# Designing an antibody against methylmalonyl-CoA epimerase

Target, bacterial methylmalonyl-CoA epimerase: MMELKKIDHIGIAVSDLDSAKRFYTSALGLKVEREETLQGMRIAFIPVGGVNLELIQSDTEEGVIAKFIAKRGEGVHHIAYEVADVSAALDELKAQGVKLVDEVPRAGAHGTEVAFVHPKSSYGVLSELVGRKQGG

Starting antibody Fv, numbered sequentially along its heavy (H:) and light (L:) chains: VH: EVQLVESGGGLVQPGGSLRLSCAASGFTLTFDDMHWVRQAPGKGLEWLGEILTELDYKDYADSVKGRFTISADTSKNTAYLQMNSLRAEDTAVYYCARDNDGTPSISLDYWGQGTLVTVSS VL: DIQMTQSPSSLSASVGDRVTITCRASQDIKDKLAWYQQKPGKAPKLLIYSASTLASGVPSRFSGSGSGTDFTLTISSLQPEDFATYYCQQGFSNTPTFGQGTKVEIK

The two are predicted to dock like this:
């Protein structure tokens, strides 16, 4: 059985990143650690107790975040779990009949490996596996 | 109530192309896996592929991969099956169906009534 | 692909009979099996999913059992509207596959 270490992050789809950040900073008293632009998305990273909240705004109307918002509105887009080895985790899930969006790992932010689990198997929640490089 | 209506079937020559439509009502197809299944006259059922528009996810059976393309127009709540390079063995009734979201396994809880495609010289 | 084999390919039965249809998978598919009913000229109708769970609106005379590789659909007391062809389908792999069908005919 694969080892899930923790929830790595929660991706939150937002229409206006600056406005969404104000709720988390001003109302909740949290801090934005950094912001990045990746593949047409602006992402604000807000760490909370070892889990990042990732507020994601699409800069285009054509990506998965934009499609999510167009049909569901703003809200939680996915939950990501840290695993020691994404490829090994995928192999275990395949053997159990879990449906996968990504059958092999792909590159994620900051040198991570990622893969998405199809929500069919996870009761409608888009789930992500994240493999982080250990510091050595 | 959930309804699926296929259309666009007809007679086509080998090597030809045809686009089938699957109009959904009673639910928003963007968030449900939509499948295509065919049945040759007097034969059993064959899964062809699926789409989940929310994730830009598509998958195809080996028998049609490279020739058939599944797509959707979410503004029309309609899925499509583009069939190219048609062969006589593609003659079948074509169904679209919705994945049963009450279980982690693939099962198809709502089906259209089907549309007939005949590939003949 | 996972091969699904149904038995028998056809059977004749009378109203009131207990009918049993079996389905065998070429590998372990856990409980990820569905059963469908199809009447001539009509689309298939889901009867059972997850091997034994009745779909909404399906009469209680239908039941499913089994796990792993061997599965059974049972109709406890056949009714006139049950004369149809029945298909099993594995939903374990990304490529669902169907059995070849079992035609249930009036004796």
């Amino acid at each position: 059985m694969m080892e899930l270490k923790k929830i790595d992050h929660i991706g939150i789809a937002v229409s206006d990143l600056d406005s969404a950040k104000r709720f988390y900073t001003s109302a909740l008293g949290l801090k934005v650690e950094r912001e990045e632009t990746l593949q047409g998305m602006r992402i604000a990273f807000i760490p909370v107790g070892g889990v990042n909240l990732e507020l994601i705004q699409s800069d285009t109307e054509e990506g998965v975040i934009a499609k999510f918002i167009a049909k569901r509105g703003e809200g939680v887009h996915h939950i990501a779990y840290e695993v020691a080895d994404v490829s090994a985790a995928l192999d275990e899930l395949k053997a159990q009949g879990v449906k996968l969006v990504d059958e092999v790992p792909r590159a994620g932010a900051h040198g991570t490996e990622v893969a998405f689990v199809h929500p069919k198997s996870s009761y409608g929640v888009l789930s992500e596996l994240v493999g982080r490089k250990q510091g050595g | 109530e959930v309804q699926l209506v296929e259309s666009g079937g007809g007679l086509v020559q080998p090597g030809g192309s045809l686009r089938l439509s699957c109009a959904a009502s009673g639910f928003t197809l963007t968030f449900d896996d939509m499948h295509w299944v065919r049945q040759a006259p007097g034969k059993g059922l064959e899964w062809l592929g699926e789409i989940l528009t929310e994730l830009d996810y598509k998958d195809y059976a080996d028998s049609v991969k490279g020739r058939f393309t599944i797509s959707a127009d979410t503004s029309k709540n309609t899925a499509y099956l583009q069939m190219n390079s048609l062969r006589a063995e593609d003659t079948a009734v074509y169904y679209c169906a919705r994945d049963n979201d009450g279980t982690p396994s693939i099962s198809l809880d709502y089906w259209g009534q089907g549309t007939l495609v005949t590939v003949s010289s | 692909d996972i091969q699904m084999t149904q038995s028998p390919s056809s059977l004749s039965a009378s109203v009131g009979d207990r009918v049993t249809i079996t389905c065998r998978a070429s590998q372990d598919i856990k409980d990820k099996l569905a059963w469908y009913q199809q009447k001539p000229g009509k689309a298939p109708k889901l009867l059972i999913y997850s091997a034994s769970t009745l779909a909404s609106g399906v009469p209680s005379r239908f039941s499913g059992s089994g796990s792993g590789t061997d599965f059974t659909l049972t109709i406890s007391s056949l009714q006139p509207e049950d004369f149809a062809t029945y298909y099993c389908q594995q939903g374990f792999s990304n490529t669902p596959t169907f059995g070849q069908g079992t035609k249930v005919e009036i004796k």

All structures and binding effects here are computed, not measured.

## Round 1: H:P104H + L:K32Y

Q: How does H:P104H + L:K32Y change binding to the target?

A: It boosts predicted binding. In CDR-H3, H:His104 rests against target Tyr123, as the proline did. In CDR-L1, L:Lys32 only grazed target Gln96 and Gly97, whereas tyrosine packs against Gly97, whose lack of a side chain may suit a flat ring. L:Lys30 and L:Asn94 gain hydrogen bonds to the target backbone. Either substitution could be responsible, and the pair becomes the reference, the design that is built on and compared against.

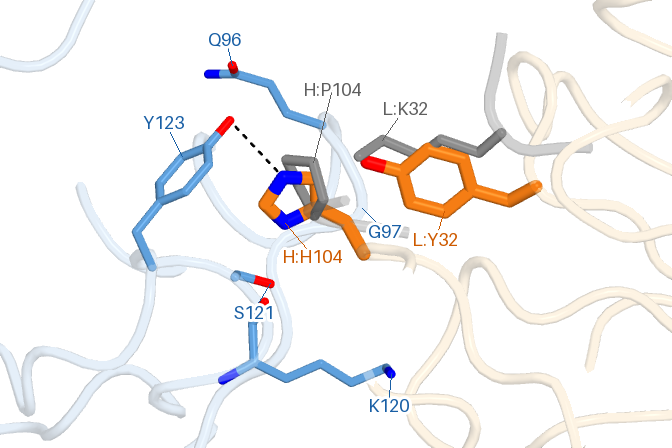
H:P104H + L:K32Y near target Tyr123 and Gly97, with old side chains gray, new ones orange and target residues blue. These views use one predicted model apiece and draw its polar contacts as dashes; the discussion ignores those that don't recur across predictions.

## Round 2: H:D33S + H:I106R

Q: Does H:D33S + H:I106R retain, exceed or fall short of the reference's binding?

A: It is predicted to fall far short. No reliable bound structure emerges, so only the old contacts offer clues. Serine may be unable to replace the hydrogen bond from H:Asp33 to target His118, and arginine brings positive charge to a position beside target Lys99 and Lys120. The reference stands.

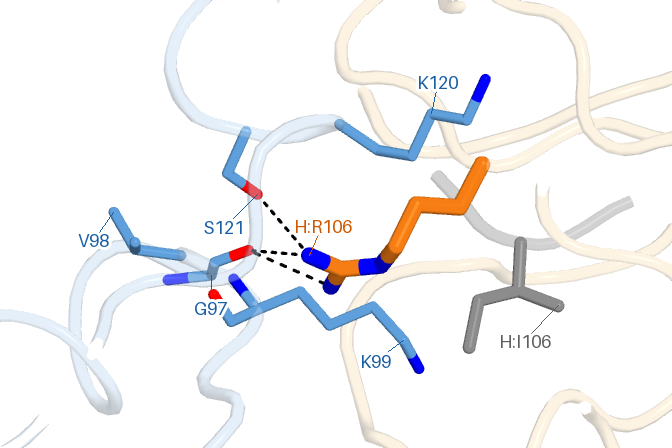
H:I106R with target Lys99 and Lys120.

## Round 3: H:S105Y + L:S93G

Q: Could H:S105Y + L:S93G weaken the interaction?

A: Unlikely; it is expected to strengthen it. In CDR-L3, L:Ser93 had no stable contact, but glycine forms a backbone-to-backbone hydrogen bond with target Gly97, perhaps because it lets the loop approach more closely. H:Tyr105 loses the serine's backbone bond to target Lys120, while H:Thr103 gains a bond to that lysine and H:Tyr57 engages target Lys99. Both substitutions enter the reference.

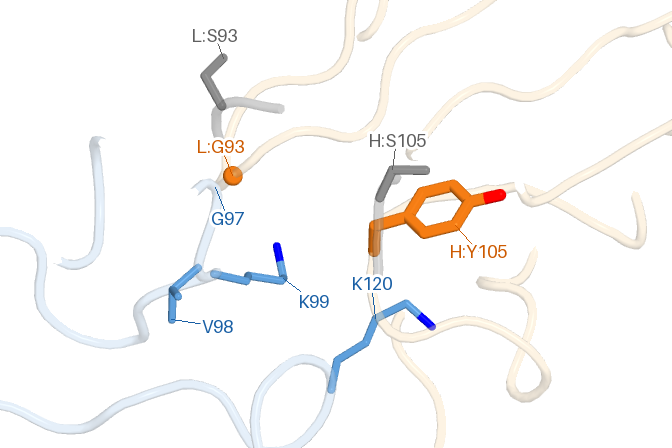
H:S105Y + L:S93G with target Gly97, Lys99 and Lys120.

## Round 4: H:Y105Q + L:F92N

Q: For binding, is H:Y105Q + L:F92N an upgrade or a downgrade?

A: A predicted downgrade. L:Phe92 covers target Ala95, Gln96 and Gly97 at the end of a helix, while the smaller, polar asparagine reaches only Gly97. H:Gln105 restores a backbone bond to target Lys120, but the lost aromatic cover and reduced contact with target Lys99 plausibly outweigh it. Neither substitution is kept.

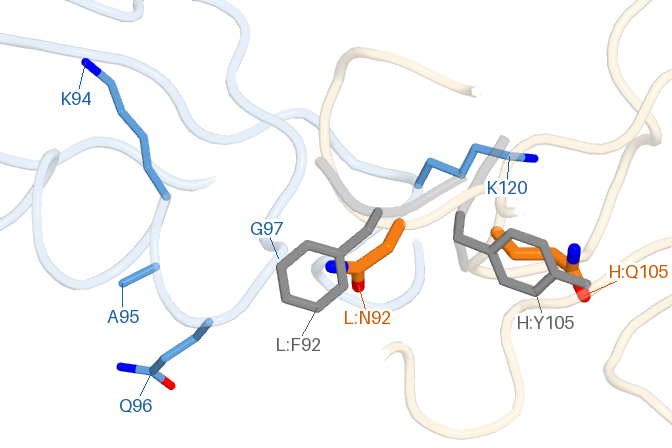
H:Y105Q + L:F92N with target Ala95, Gln96, Gly97 and Lys120.

## Round 5: H:T53E + H:H104N

Q: What does H:T53E + H:H104N do to binding?

A: It leaves predicted binding about as is. In CDR-H2, H:Glu53 keeps the backbone bond to target Lys67 and adds a salt bridge. H:Asn104 still lies against target Tyr123 and now hydrogen-bonds to it rather than to the Lys120 backbone. H:Tyr57 loses its bond to target Lys99. Gains and losses may cancel, and the reference is unchanged.

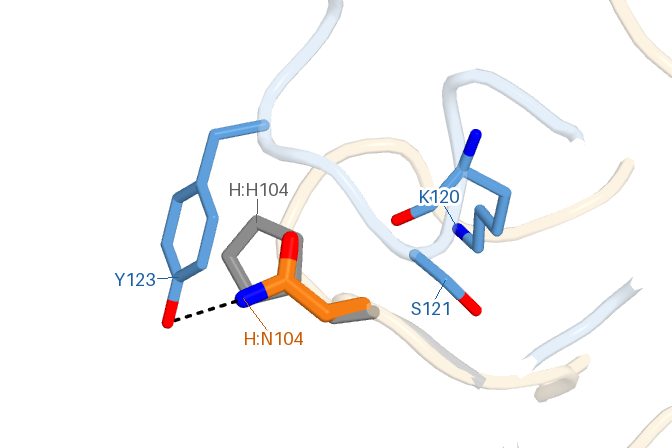
H:H104N with target Lys120, Ser121 and Tyr123.

## Round 6: H:H104N + L:G93T

Q: Does H:H104N + L:G93T match, beat or trail the reference?

A: It trails far behind in computed binding. L:Thr93 loses the glycine's backbone bond to target Gly97. H:Asn104 trades the histidine's contacts with target Lys120 and Tyr123 for a backbone bond to Ser121. Since round 5 tolerates asparagine, the branched threonine is the likelier cause, though neither round isolates it. Both are dropped.

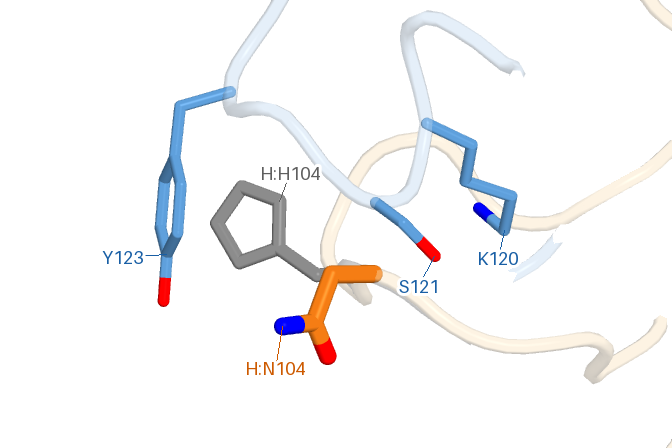
H:H104N beside target Lys120, Ser121 and Tyr123.

## Round 7: H:F31Y + H:L55I

Q: Could H:F31Y + H:L55I loosen the hold on the target?

A: Unlikely; modelled binding stays similar. In CDR-H1, H:Tyr31 packs against target Lys71 as phenylalanine did, though without the backbone hydrogen bond. H:Ile55 meets target Pro119 just as leucine did. These conservative substitutions seem to preserve the packing, and the reference stays.

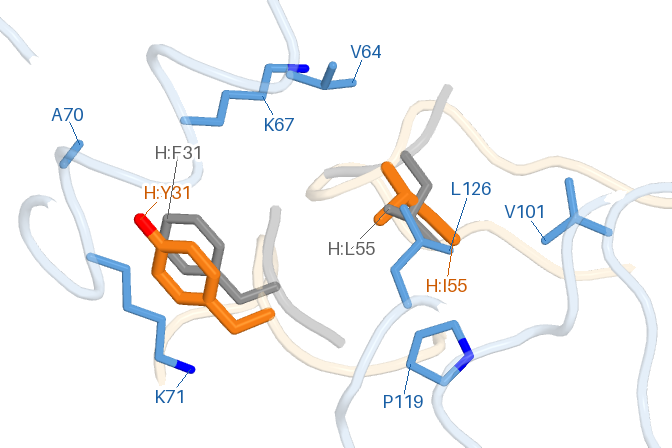
H:F31Y + H:L55I with target Lys71, Pro119 and Leu126.

## Round 8: H:D33E + H:I106V + L:N94I

Q: Is H:D33E + H:I106V + L:N94I a step up or down for binding?

A: A large predicted step down. The complex cannot be modelled with confidence, so any explanation is tentative. L:Asn94 hydrogen-bonds to target Glu103 and the Leu100 backbone, which an isoleucine side chain cannot do. The longer H:Glu33 may misalign with target His118, and the shorter H:Val106 may miss target Lys99. None is kept.

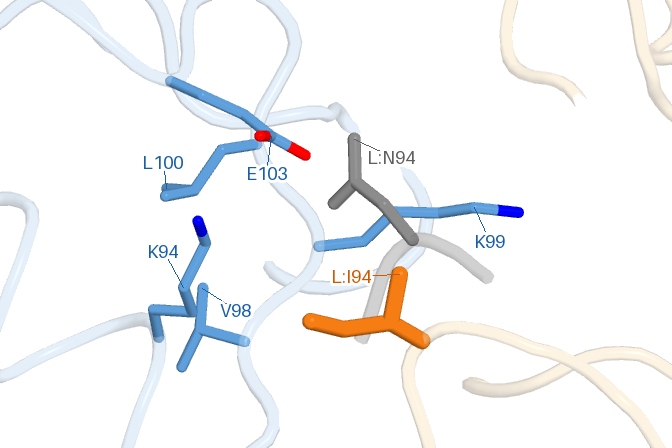
L:N94I with target Lys99, Leu100 and Glu103.

## Round 9: H:T30H + H:I106R

Q: How does binding respond to H:T30H + H:I106R?

A: Predicted binding erodes sharply. H:His30 merely brushes target Lys67, where threonine had no lasting contact. H:Arg106 gives up the isoleucine's packing against target Lys99 for hydrogen bonds to Ser121 and the Gly97 backbone, while bonds to target Lys67, Lys71 and Lys99 disappear elsewhere. Together with round 2, this suggests that arginine fits poorly near Lys99 and Lys120. The reference holds.

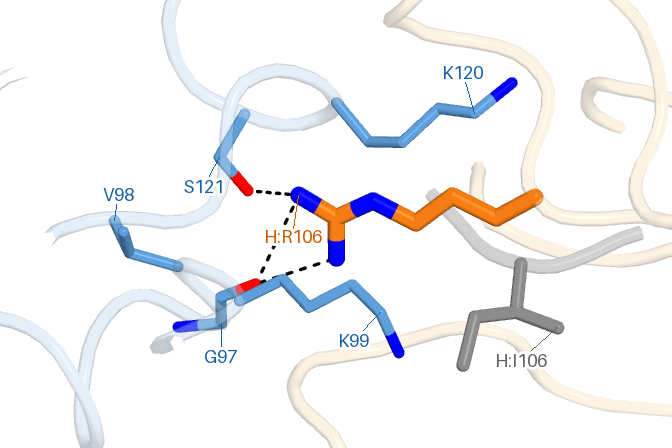
H:I106R with target Gly97, Lys99, Lys120 and Ser121.

## Round 10: H:Y105F + H:I106P + L:Y32F

Q: Does H:Y105F + H:I106P + L:Y32F retain, exceed or fall short of the reference's binding?

A: It is expected to fall short. The contacts explain little: H:Phe105 still skims target Lys120, H:Pro106 still meets Lys99, and L:Phe32 gains packing against Gly97. The bond from H:Tyr57 to target Lys99 goes, but round 5 tolerates that loss. Proline may constrain CDR-H3 unfavorably. The substitutions are set aside.

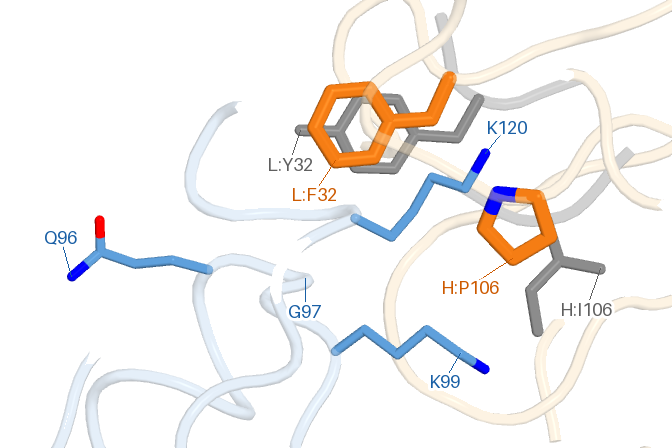
H:I106P + L:Y32F with target Gly97, Lys99 and Lys120.

## Round 11: H:D56N + H:Y105W

Q: Might H:D56N + H:Y105W weaken the interaction?

A: Probably not; it is predicted to stay similar. The salt bridge from H:Asp56 to target Lys67 becomes a hydrogen bond from asparagine, so a neutral polar partner may suffice. H:Trp105, like tyrosine, hardly reaches target Lys120, and its extra bulk appears unused. The reference remains.

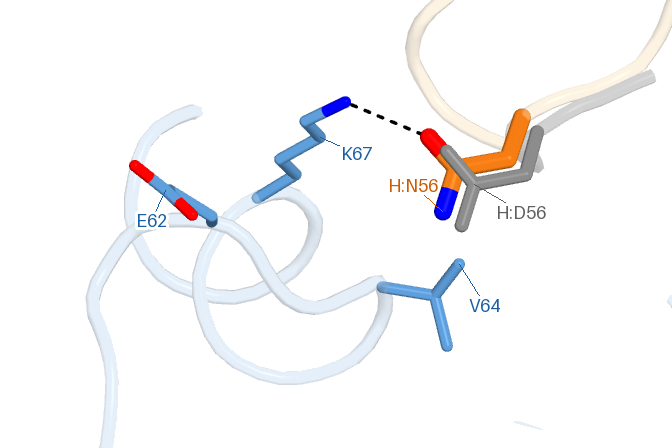
H:D56N with target Glu62, Val64 and Lys67.

## Round 12: H:T30R + L:Y32L

Q: For binding, is H:T30R + L:Y32L an upgrade or a downgrade?

A: A computed downgrade. Unlike threonine, H:Arg30 lies against target Lys67, but that brings positive charges together. L:Leu32 keeps only a faint touch on target Gly97, where tyrosine also grazed Gln96, and H:Tyr57 loses its bond to target Lys99. Repulsion or the missing ring could be responsible. Neither substitution carries forward.

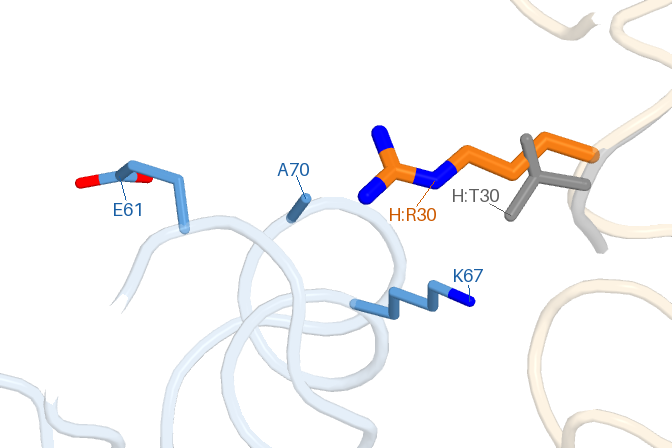
H:T30R with target Glu61, Lys67 and Ala70.

## Round 13: H:F31Y + H:L52Y + H:T53D

Q: How does H:F31Y + H:L52Y + H:T53D change binding?

A: It boosts modelled binding. H:Tyr52 packs against target His118, which leucine scarcely reached. H:Asp53 adds a salt bridge to target Lys67. H:Tyr31 lies against target Lys67 and Lys71, losing a backbone bond to Lys71 but bonding to the Lys67 backbone. H:Tyr57 lets go of target Lys99.

H:F31Y and an acid at H:53 each appear in earlier neutral rounds, hinting that the ring at H:52 matters, but no variant tests it alone. All three join the reference.

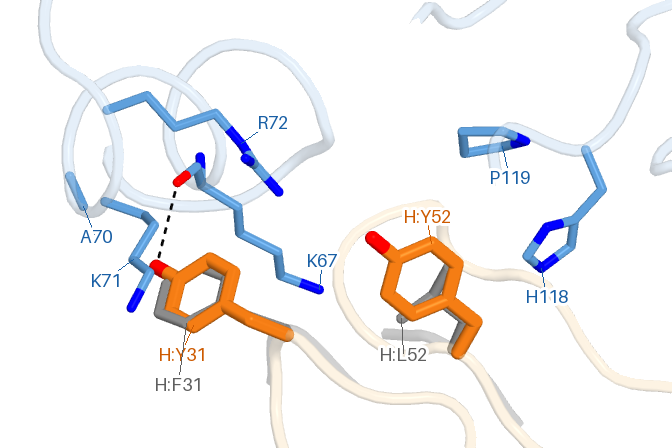
H:F31Y + H:L52Y with target Lys67, Lys71 and His118.

## Round 14: H:Y31D + H:E54D + H:Y105N

Q: Does H:Y31D + H:E54D + H:Y105N match, beat or trail the reference?

A: It roughly matches it in predicted binding. H:Asp31 exchanges the tyrosine's contacts for a salt bridge to target Lys71, and the shortened acid at H:54 switches from target Arg72 to Lys71. H:Asn105 remains peripheral. H:Thr30 gains bonds to target Lys71, while CDR-H3 loses some contact with Lys120. Charge pairing may offset the lost packing, and the reference stays.

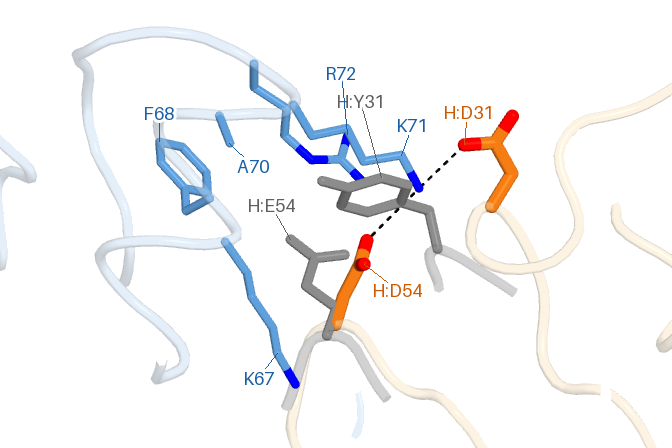
H:Y31D + H:E54D with target Lys67, Lys71 and Arg72.

## The resulting design

The best design comes from round 13 and is predicted to bind far better than the start. It carries H:F31Y + H:L52Y + H:T53D + H:P104H + H:S105Y + L:K32Y + L:S93G.

Its sequence: VH: EVQLVESGGGLVQPGGSLRLSCAASGFTLTYDDMHWVRQAPGKGLEWLGEIYDELDYKDYADSVKGRFTISADTSKNTAYLQMNSLRAEDTAVYYCARDNDGTHYISLDYWGQGTLVTVSS VL: DIQMTQSPSSLSASVGDRVTITCRASQDIKDYLAWYQQKPGKAPKLLIYSASTLASGVPSRFSGSGSGTDFTLTISSLQPEDFATYYCQQGFGNTPTFGQGTKVEIK

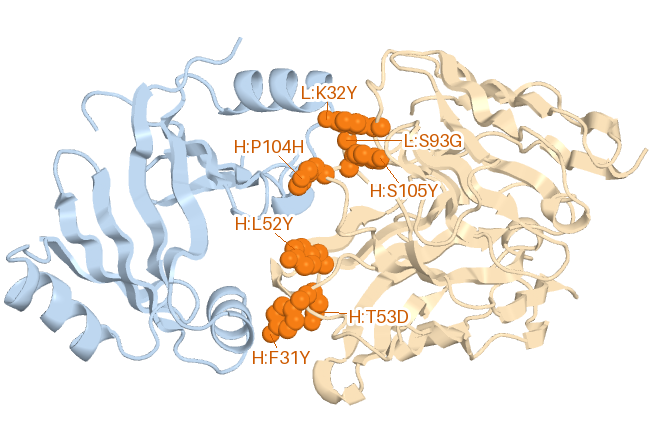
The whole final complex, with the target pale blue, the binder pale orange and side chains that differ from the start as orange spheres.

## What this target wants from a binder

The predictions favor acidic or polar partners for the target's basic residues. H:Asp53 and H:Asp56 pair with target Lys67, H:Glu54 with Arg72, H:Glu50 with Lys99, and H:Asp99 with Lys120, which CDR-H3 also holds through hydrogen bonds.

They also favor rings that lie against the target: H:Tyr52 and H:Tyr57 on His118, H:His104 on Tyr123, and L:Phe92 across Ala95 to Gly97. An aliphatic side chain at H:55 covers target Pro119. H:31 appears to accept a ring or an acid, and H:105 tolerates varied side chains.

The favored designs keep L:Gly93 for its backbone bond, H:Asp33 and L:Asn94 for their hydrogen bonds, and H:Ile106 against target Lys99. The predictions argue against arginine at H:30 or H:106, proline at H:106, threonine at L:93, and removing the ring at L:32 or L:92. Because the substitutions come in groups, each of these preferences remains an inference.